The target is a carrier domain-containing protein from Bacillaceae, possibly a single domain of it.

Target sequence: MTFDQFRQLIADISHAPIEAIQEHSSFRDDIGIDSLQMVNLLVAVAEKTGVSLGNLTDSDDYVSPGNLYYALFGGN

Starting antibody Fv, with heavy chain (HC) and light chain (LC) each numbered sequentially: VH: QVQLVQSGAEVAKPGTSVKLSCKASGYTETLVLMQWVKQRPGQGLEWIGTILPALDYIGYAQKFQGKATLTADKSSKTVYMHLSSLASEDSAVYYCARSPLVPSQGPEYWGQGTSVTVSS VL: DIVMTQSHLSMSTSLGDPVSITCKASQDISNKLAWYQQKPGQSPRRLIYSASSRAIGVPDRFTGSGAGTDFTFTISSVQAEDLAVYYCQQYYSNILTFGGGTKLEIK

A model of the two together, with the target as the first chain:
């Protein structure tokens, strides 16, 4: 999954405009994702890509699309 | 090895409240769902709610909205359930249980249960 | 809410005989169903998840089958330690629901 595909998935789940979804955007404050939407995003990513969520061990992983994408795919 | 250790038995008067705890250990994952389940004497299992502390997610069964409040202390891997306005129907054993967020499997690990007795 | 129905409140069987317990969901839940065993005075133990997958350490005599709305839990040869109440539970929804339970009694 590319970062642009990941951004589009965030847009689909959050209903936020794609322009608000940037590498350093805050999920909470800039995009407006709530906790249920974050759950749905993580489940969707794992189902679409087979990526493990077990490496998400840092609270900073959930702050921005860039942090989350790197934590999920950055070792690939 | 995953372990869930619950707080001790509670005896309370009608109209008061109690706060139950469930301390988890034996894992490093942060994306875990902690469930609370009620069982009245001689009766079946009834889901109360779920908390996912890492994402501040909380969901309740409609029947328990306003009755139960779930909170967590992430640093100690402890979840809590506050039961308000206790009545005789709140006398039950309360279980905590853990499941992973993905893959979805339902509650996998269970605590030993906490007995709550509401008596006048 | 998704209603889970176990039509038999209790069932009696003899040691060594097979037994099957059924569970019906009020809507299609795919394979998102678990079976739990609760022995007297104990916490529930998950035996089956994803309708048919045995949890680690669960003996081969315990099996599950079904998908959609109709599910079956089978003990191929009942043993004395199988005296318990058995619950189905769906996790298709974020609102989890259990069946009412089926008590297995040994003649």
């Amino acid at each position: 999954m590319t970062f642009d595909q990941f951004r589009q998935l965030i847009a689909d789940i959050s209903h936020a405009p794609i322009e608000a979804i940037q590498e350093h955007s805050s999920f909470r404050d800039d995009i407006g994702i709530d906790s249920l939407q974050m759950v749905n995003l993580l489940v969707a990513v794992a189902e679409k890509t087979g990526v493990s969520l077990g490496n998400l061990t840092d609270s900073d992983d959930y702050v921005s699309p860039g942090n989350l994408y790197y934590a999920l795919f950055g070792g690939n | 090895q995953v372990q869930l250790v619950q707080s001790g038995a509670e005896v309370a008067k009608p109209g008061t409240s109690v706060k139950l705890s469930c301390k988890a250990s034996g894992y490093t994952e942060t994306l875990v769902l902690m469930q609370w389940v009620k069982q009245r004497p001689g009766q079946g299992l009834e889901w109360i709610g779920t908390i996912l502390p890492a994402l501040d997610y909380i969901g309740y069964a409609q029947k328990f909205q306003g009755k139960a409040t779930l909170t967590a202390d992430k640093s100690s891997k402890t979840v809590y359930m506050h039961l308000s306005s206790l009545a005789s129907e709140d006398s039950a054993v309360y279980y905590c249980a853990r499941s992973p967020l993905v893959p979805s499997q339902g509650p996998e690990y269970w605590g030993q249960g906490t007995s709550v007795t509401v008596s006048s | 809410d998704i209603v889970m129905t176990q039509s038999h409140l209790s069932m009696s069987t003899s040691l060594g005989d097979p037994v099957s317990i059924t569970c019906k969901a009020s809507q299609d839940i795919s394979n998102k169903l678990a079976w739990y065993q609760q022995k007297p005075g104990q916490s529930p133990r998950r035996l089956i998840y994803s309708a048919s997958s045995r949890a680690i350490g669960v003996p081969d005599r315990f099996t599950g089958s079904g998908a959609g709305t109709d599910f079956t839990f089978t003990i191929s040869s009942v043993q004395a330690e199988d005296l318990a109440v058995y619950y189905c539970q769906q996790y298709y929804s974020n609102i989890l629901t259990f069946g009412g339970g089926t008590k297995l009694e040994i003649k």

All structures and binding effects here are computed rather than measured, and may be mistaken.

The first variant is HC Val102→Leu in CDR-H3, where the valine rests against target Val43, Ala46 and Leu53. It ranks about level with the starting design, which remains the incumbent. Leucine keeps Val43 and Leu53 but loses Ala46, while neighboring HC Leu101 shifts from Val43 to Val39. The extra carbon seems to redistribute the packing without improving it.

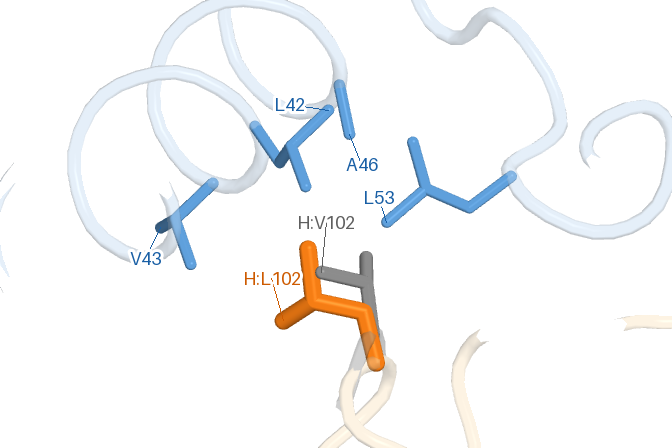
HC Val102→Leu beside target Leu42, Val43, Ala46 and Leu53, with the old side chain gray, the new one orange and target residues blue. Each close-up shows one of several predicted models, with close polar atoms joined by dashes; a bond that most other predictions lack is treated as absent in the text.

LC Asn94→Trp replaces a CDR-L3 residue that only grazes target Leu36. The model finds binding about as likely as before. Tryptophan lies against both Leu36 and Val39, so added hydrophobic contact here brings no evident gain, and the incumbent stays.

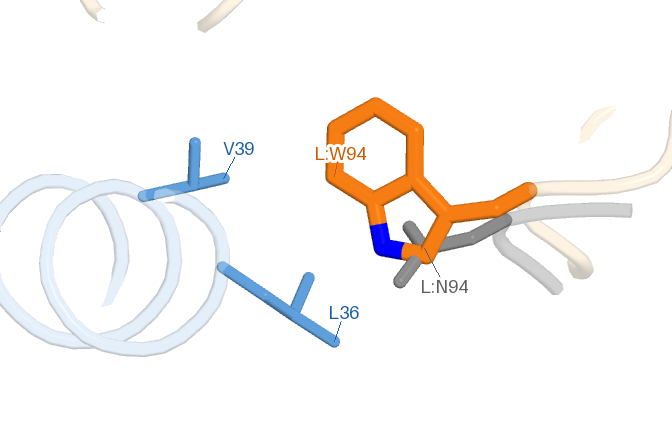
LC Asn94→Trp with target Leu36 and Val39.

HC Leu101→His changes a CDR-H3 leucine that contacts the helical target residues Leu42 and Val43. The variant ranks worse. The model cannot place it reliably, so its contacts are unknown, but a polar ring is plausibly a poor partner for these aliphatic side chains.

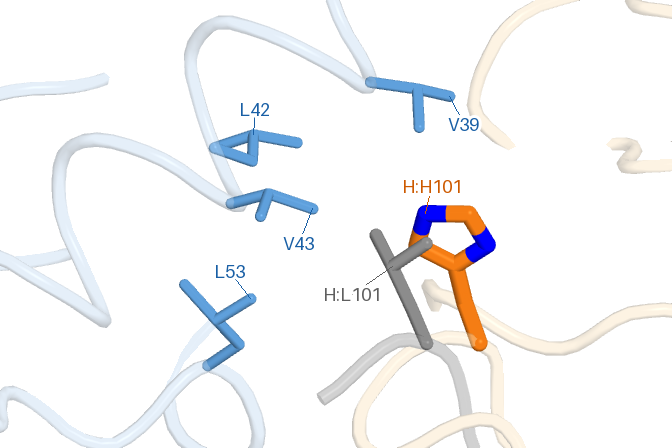
HC Leu101→His with target Val39, Leu42, Val43 and Leu53.

In CDR-H2, HC Leu55→Ile alters a residue nestled against target Met38, Val39 and Tyr62. Predicted stability is essentially unchanged, and leucine is retained. Isoleucine reaches the same partners, suggesting that the site accepts either branching pattern at this size and hydrophobicity.

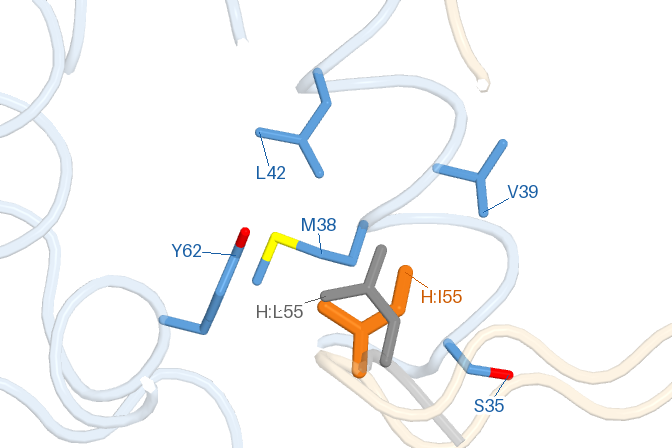
HC Leu55→Ile with target Ser35, Met38, Val39, Leu42 and Tyr62.

HC Leu55→Tyr puts an aromatic side chain in place of that leucine, next to target Met38, Val39 and Tyr62. By the model, this variant is far less likely to bind. No dependable bound structure emerges. The long, hydroxyl-tipped ring may not fit a space that suits leucine and isoleucine.

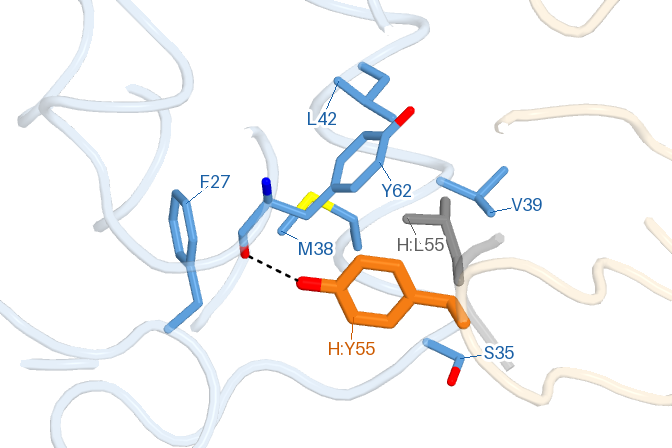
HC Leu55→Tyr with target Phe27, Ser35, Met38, Val39, Leu42 and Tyr62.

HC Leu31→Gln falls in CDR-H1, where the leucine touches target Leu42, Leu53, Leu56 and Tyr62. The replacement is expected neither to help nor to hurt, and is not adopted. Glutamine keeps Leu53 and hydrogen-bonds to Tyr62 and the Leu56 backbone, while HC Thr30 loses its own bond to that backbone. The new polar contacts may roughly offset what is given up.

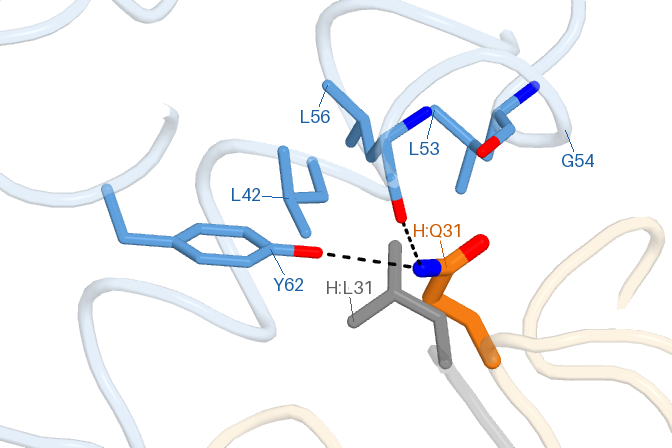
HC Leu31→Gln with target Leu42, Leu53, Gly54, Leu56 and Tyr62.

HC Tyr57→Phe removes the hydroxyl from a CDR-H2 ring lying over target Ser35, Leu36 and Val39. The ranking hardly moves, and tyrosine stays. Phenylalanine loses Ser35 but still covers Leu36 and Val39, so the hydroxyl appears dispensable.

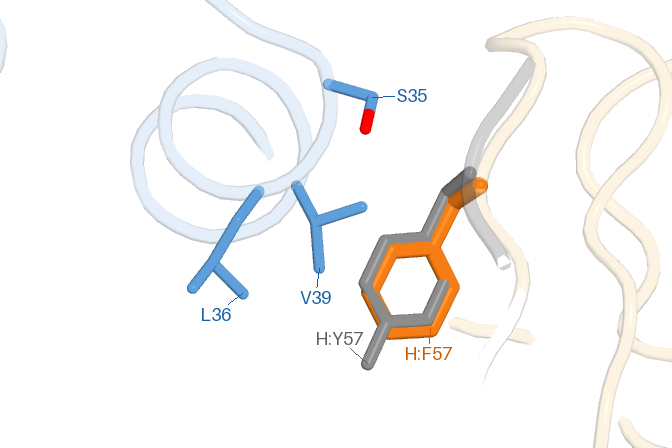
HC Tyr57→Phe with target Ser35, Leu36 and Val39.

HC Leu31→Tyr returns to the leucine among target Leu42, Leu53, Leu56 and Tyr62. It is predicted to destabilize the complex. The variant's placement on the target is uncertain. Since flexible glutamine is tolerated, the bulk and rigidity of the ring are likelier problems than its polar tip.

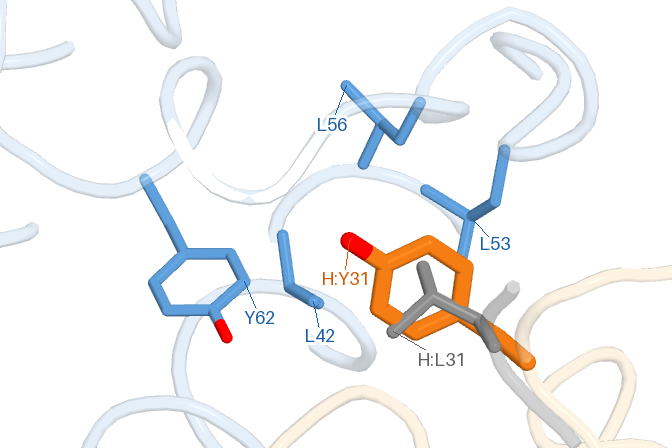
HC Leu31→Tyr with target Leu42, Leu53, Leu56 and Tyr62.

HC Leu55→His places an imidazole where leucine meets target Met38, Val39 and Tyr62. It ranks far worse than the incumbent, and the model settles on no trustworthy arrangement. Histidine is smaller than tyrosine, which hints that flat shape or polarity matters here as well as size.

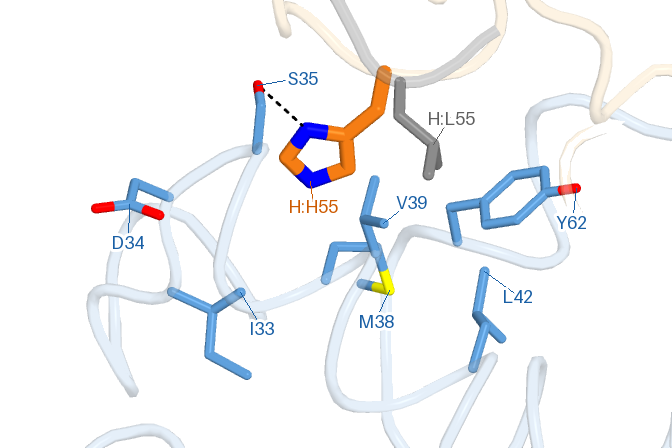
HC Leu55→His with target Ser35, Met38, Val39, Leu42 and Tyr62, among others.

HC Leu101→Ile moves the branch point of the side chain that contacts target Leu42 and Val43. Binding is about equally likely, by the model, so the incumbent stands. Isoleucine only brushes Val39 and Val43, and HC Leu55 loses Val39 while its backbone gains a hydrogen bond to target Ser35. Set beside histidine, this suggests that aliphatic character at 101 matters more than exact packing.

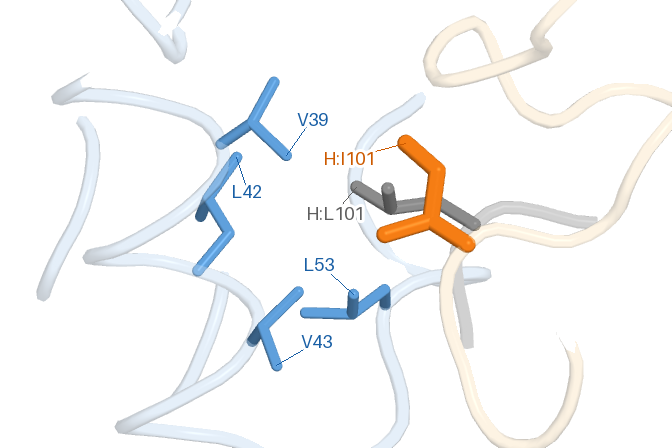
HC Leu101→Ile with target Val39, Leu42, Val43 and Leu53.

HC Thr30→Asp replaces a CDR-H1 threonine that touches target Thr57 and hydrogen-bonds to Tyr62 and the Leu56 backbone. The variant ranks better and becomes the incumbent. Aspartate makes only glancing contact with Leu56 and Thr57, and the hydrogen bonds are gone. The contacts do not explain the gain, though an effect on loop conformation is possible.

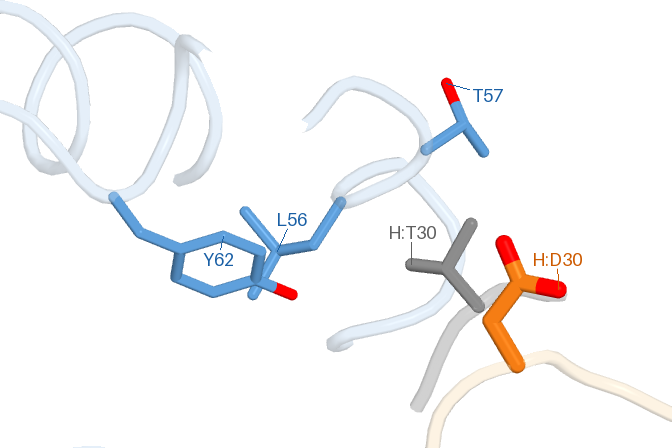
HC Thr30→Asp with target Leu56, Thr57 and Tyr62.

With HC Asp30 carried forward, HC Leu31→Phe changes a leucine that now touches target Leu53 and Leu56. This replacement is expected to hurt. Phenylalanine keeps those partners and adds Leu42 and Tyr62, and LC Asn94 closes on target Leu36, but HC Leu101 loses Leu42. The ring may crowd its CDR-H3 neighbor, which would also fit the tyrosine result.

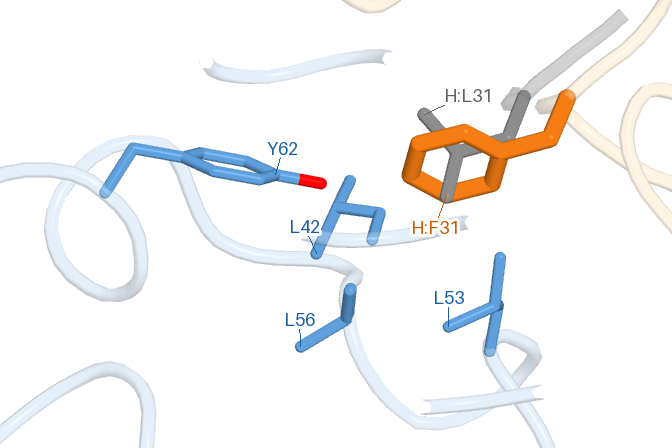
HC Leu31→Phe with target Leu42, Leu53, Leu56 and Tyr62.

HC Leu52→Met concerns a CDR-H2 residue in only faint contact with target Val39. The model predicts strong destabilization and gives no reliable structure for the complex. So light a contact cannot account for this; the branched leucine may instead support the loop carrying HC Leu55 and Tyr57.

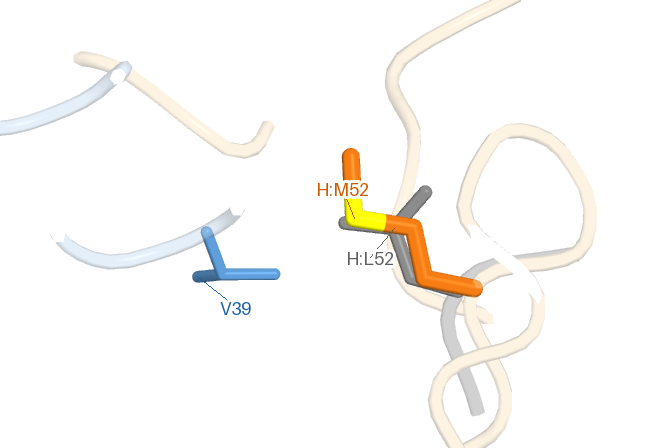
HC Leu52→Met with target Val39.

HC Pro107→Glu changes a CDR-H3 proline that has no persistent contact with the target. The variant is far more likely to bind, by the model, and takes over as the incumbent. Glutamate makes no lasting contact either, but HC Gln105 now hydrogen-bonds to the backbone of target Val51 and lies against Ser52. HC Leu101 gains target Leu53 as HC Val102 loses it, and HC Leu31 loses Leu56. Removing proline's backbone constraint probably lets CDR-H3 settle against this target loop, although a role for the new charge cannot be excluded.

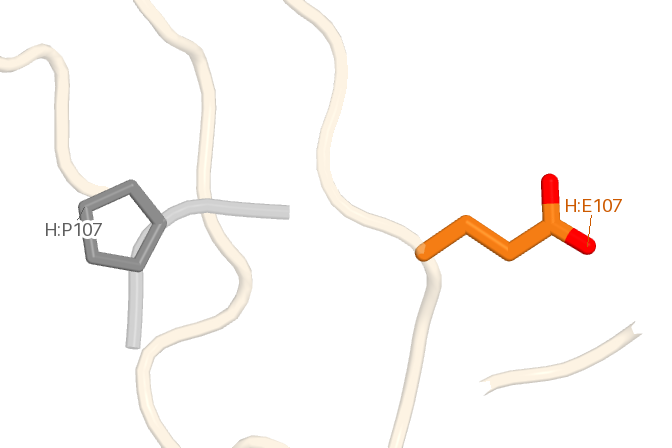
HC Pro107→Glu, with the old binder laid onto the new pose and no target residue near enough to draw.

On the incumbent carrying HC Asp30 and Glu107, HC Gln105→Thr shortens a side chain that touches target Ser52 and hydrogen-bonds to the backbone of Val51 and Leu53. It is expected to hurt greatly. Threonine holds no stable contact with the target, probably because it lacks glutamine's reach and its amide, which can both donate and accept hydrogen bonds. This supports the idea that HC Glu107 acts through Gln105.

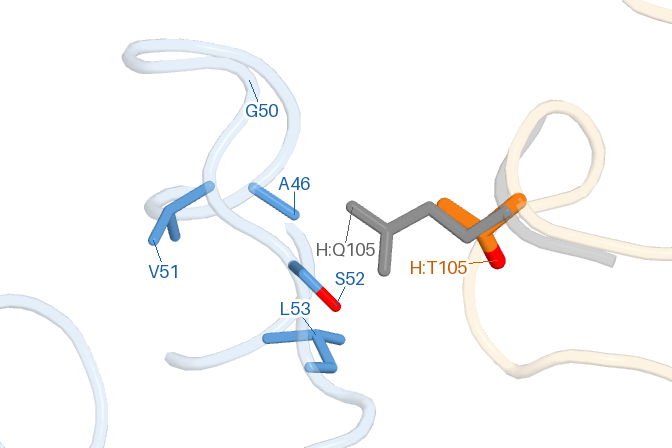
HC Gln105→Thr with target Ala46, Gly50, Val51, Ser52 and Leu53.

HC Leu55→Asn puts a polar side chain of similar size in place of the leucine against target Met38, Val39 and Tyr62. The variant ranks far worse. Asparagine hydrogen-bonds to the Ser35 backbone but loses all of leucine's packing. Together with isoleucine, tyrosine and histidine, this points to a site that needs a compact, nonpolar side chain.

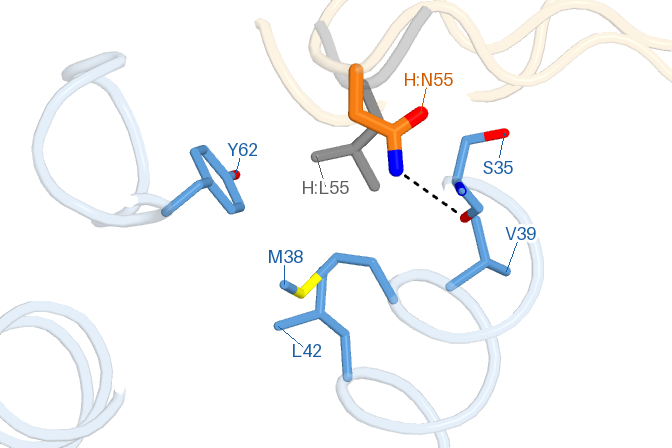
HC Leu55→Asn with target Ser35, Met38, Val39, Leu42 and Tyr62.

HC Leu31→Asp introduces a charge where the incumbent's leucine touches target Leu42 and Leu53. The model makes binding less likely. Aspartate keeps only Leu53, and HC Gln105 slips off target Ser52. A short carboxylate is probably costly to bury among leucines, whereas the longer, neutral glutamine can reach hydrogen-bond partners.

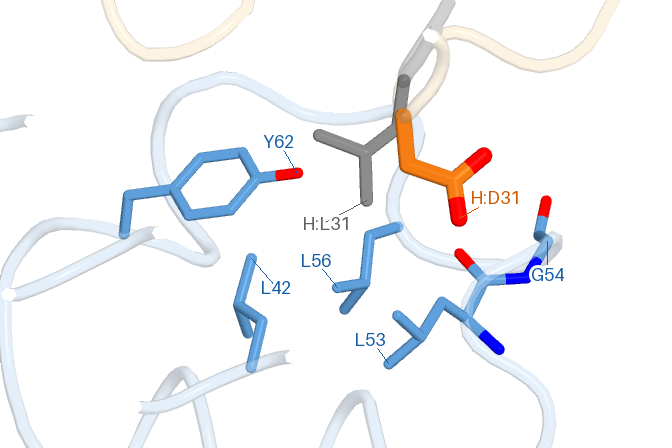
HC Leu31→Asp with target Leu42, Leu53, Gly54, Leu56 and Tyr62.

The best design overall carries HC Thr30→Asp and HC Pro107→Glu. It ranks far better than the start, and its interface is predicted with confidence.

Final sequence: VH: QVQLVQSGAEVAKPGTSVKLSCKASGYTEDLVLMQWVKQRPGQGLEWIGTILPALDYIGYAQKFQGKATLTADKSSKTVYMHLSSLASEDSAVYYCARSPLVPSQGEEYWGQGTSVTVSS VL: DIVMTQSHLSMSTSLGDPVSITCKASQDISNKLAWYQQKPGQSPRRLIYSASSRAIGVPDRFTGSGAGTDFTFTISSVQAEDLAVYYCQQYYSNILTFGGGTKLEIK

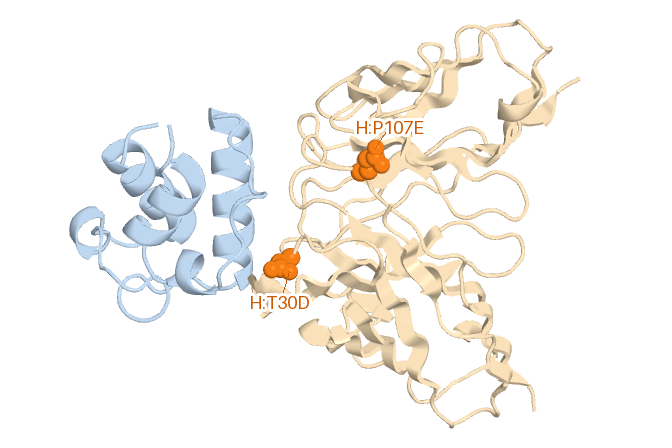
The whole final complex, with the target pale blue, the binder pale orange and the replaced side chains, HC Asp30 and Glu107, as orange spheres.

The predictions favor a binder that covers the target's hydrophobic helical face with aliphatic side chains of moderate size. HC 55, against target Met38, Val39 and Tyr62, takes leucine or isoleucine, as does HC 101, whose leucine meets Leu42, Val43 and Leu53 in the final design. HC 31, beside target Leu42 and Leu53, suits leucine and tolerates glutamine. There is some latitude at HC 57 (tyrosine or phenylalanine, over target Leu36 and Val39), HC 102 (valine or leucine, on Val43) and LC 94 (asparagine or tryptophan, at Leu36).

The main polar anchor appears to be HC Gln105, bonded to the target backbone at Val51 and Leu53. LC Lys32 also forms a salt bridge with target Glu47, though no variant tests it. The model prefers glutamate to proline at HC 107 and aspartate to threonine at HC 30, although neither engages the target closely. It disfavors aromatic rings or aspartate at HC 31, polar or aromatic side chains at HC 55, histidine at HC 101, methionine at HC 52 and shortening HC Gln105 to threonine.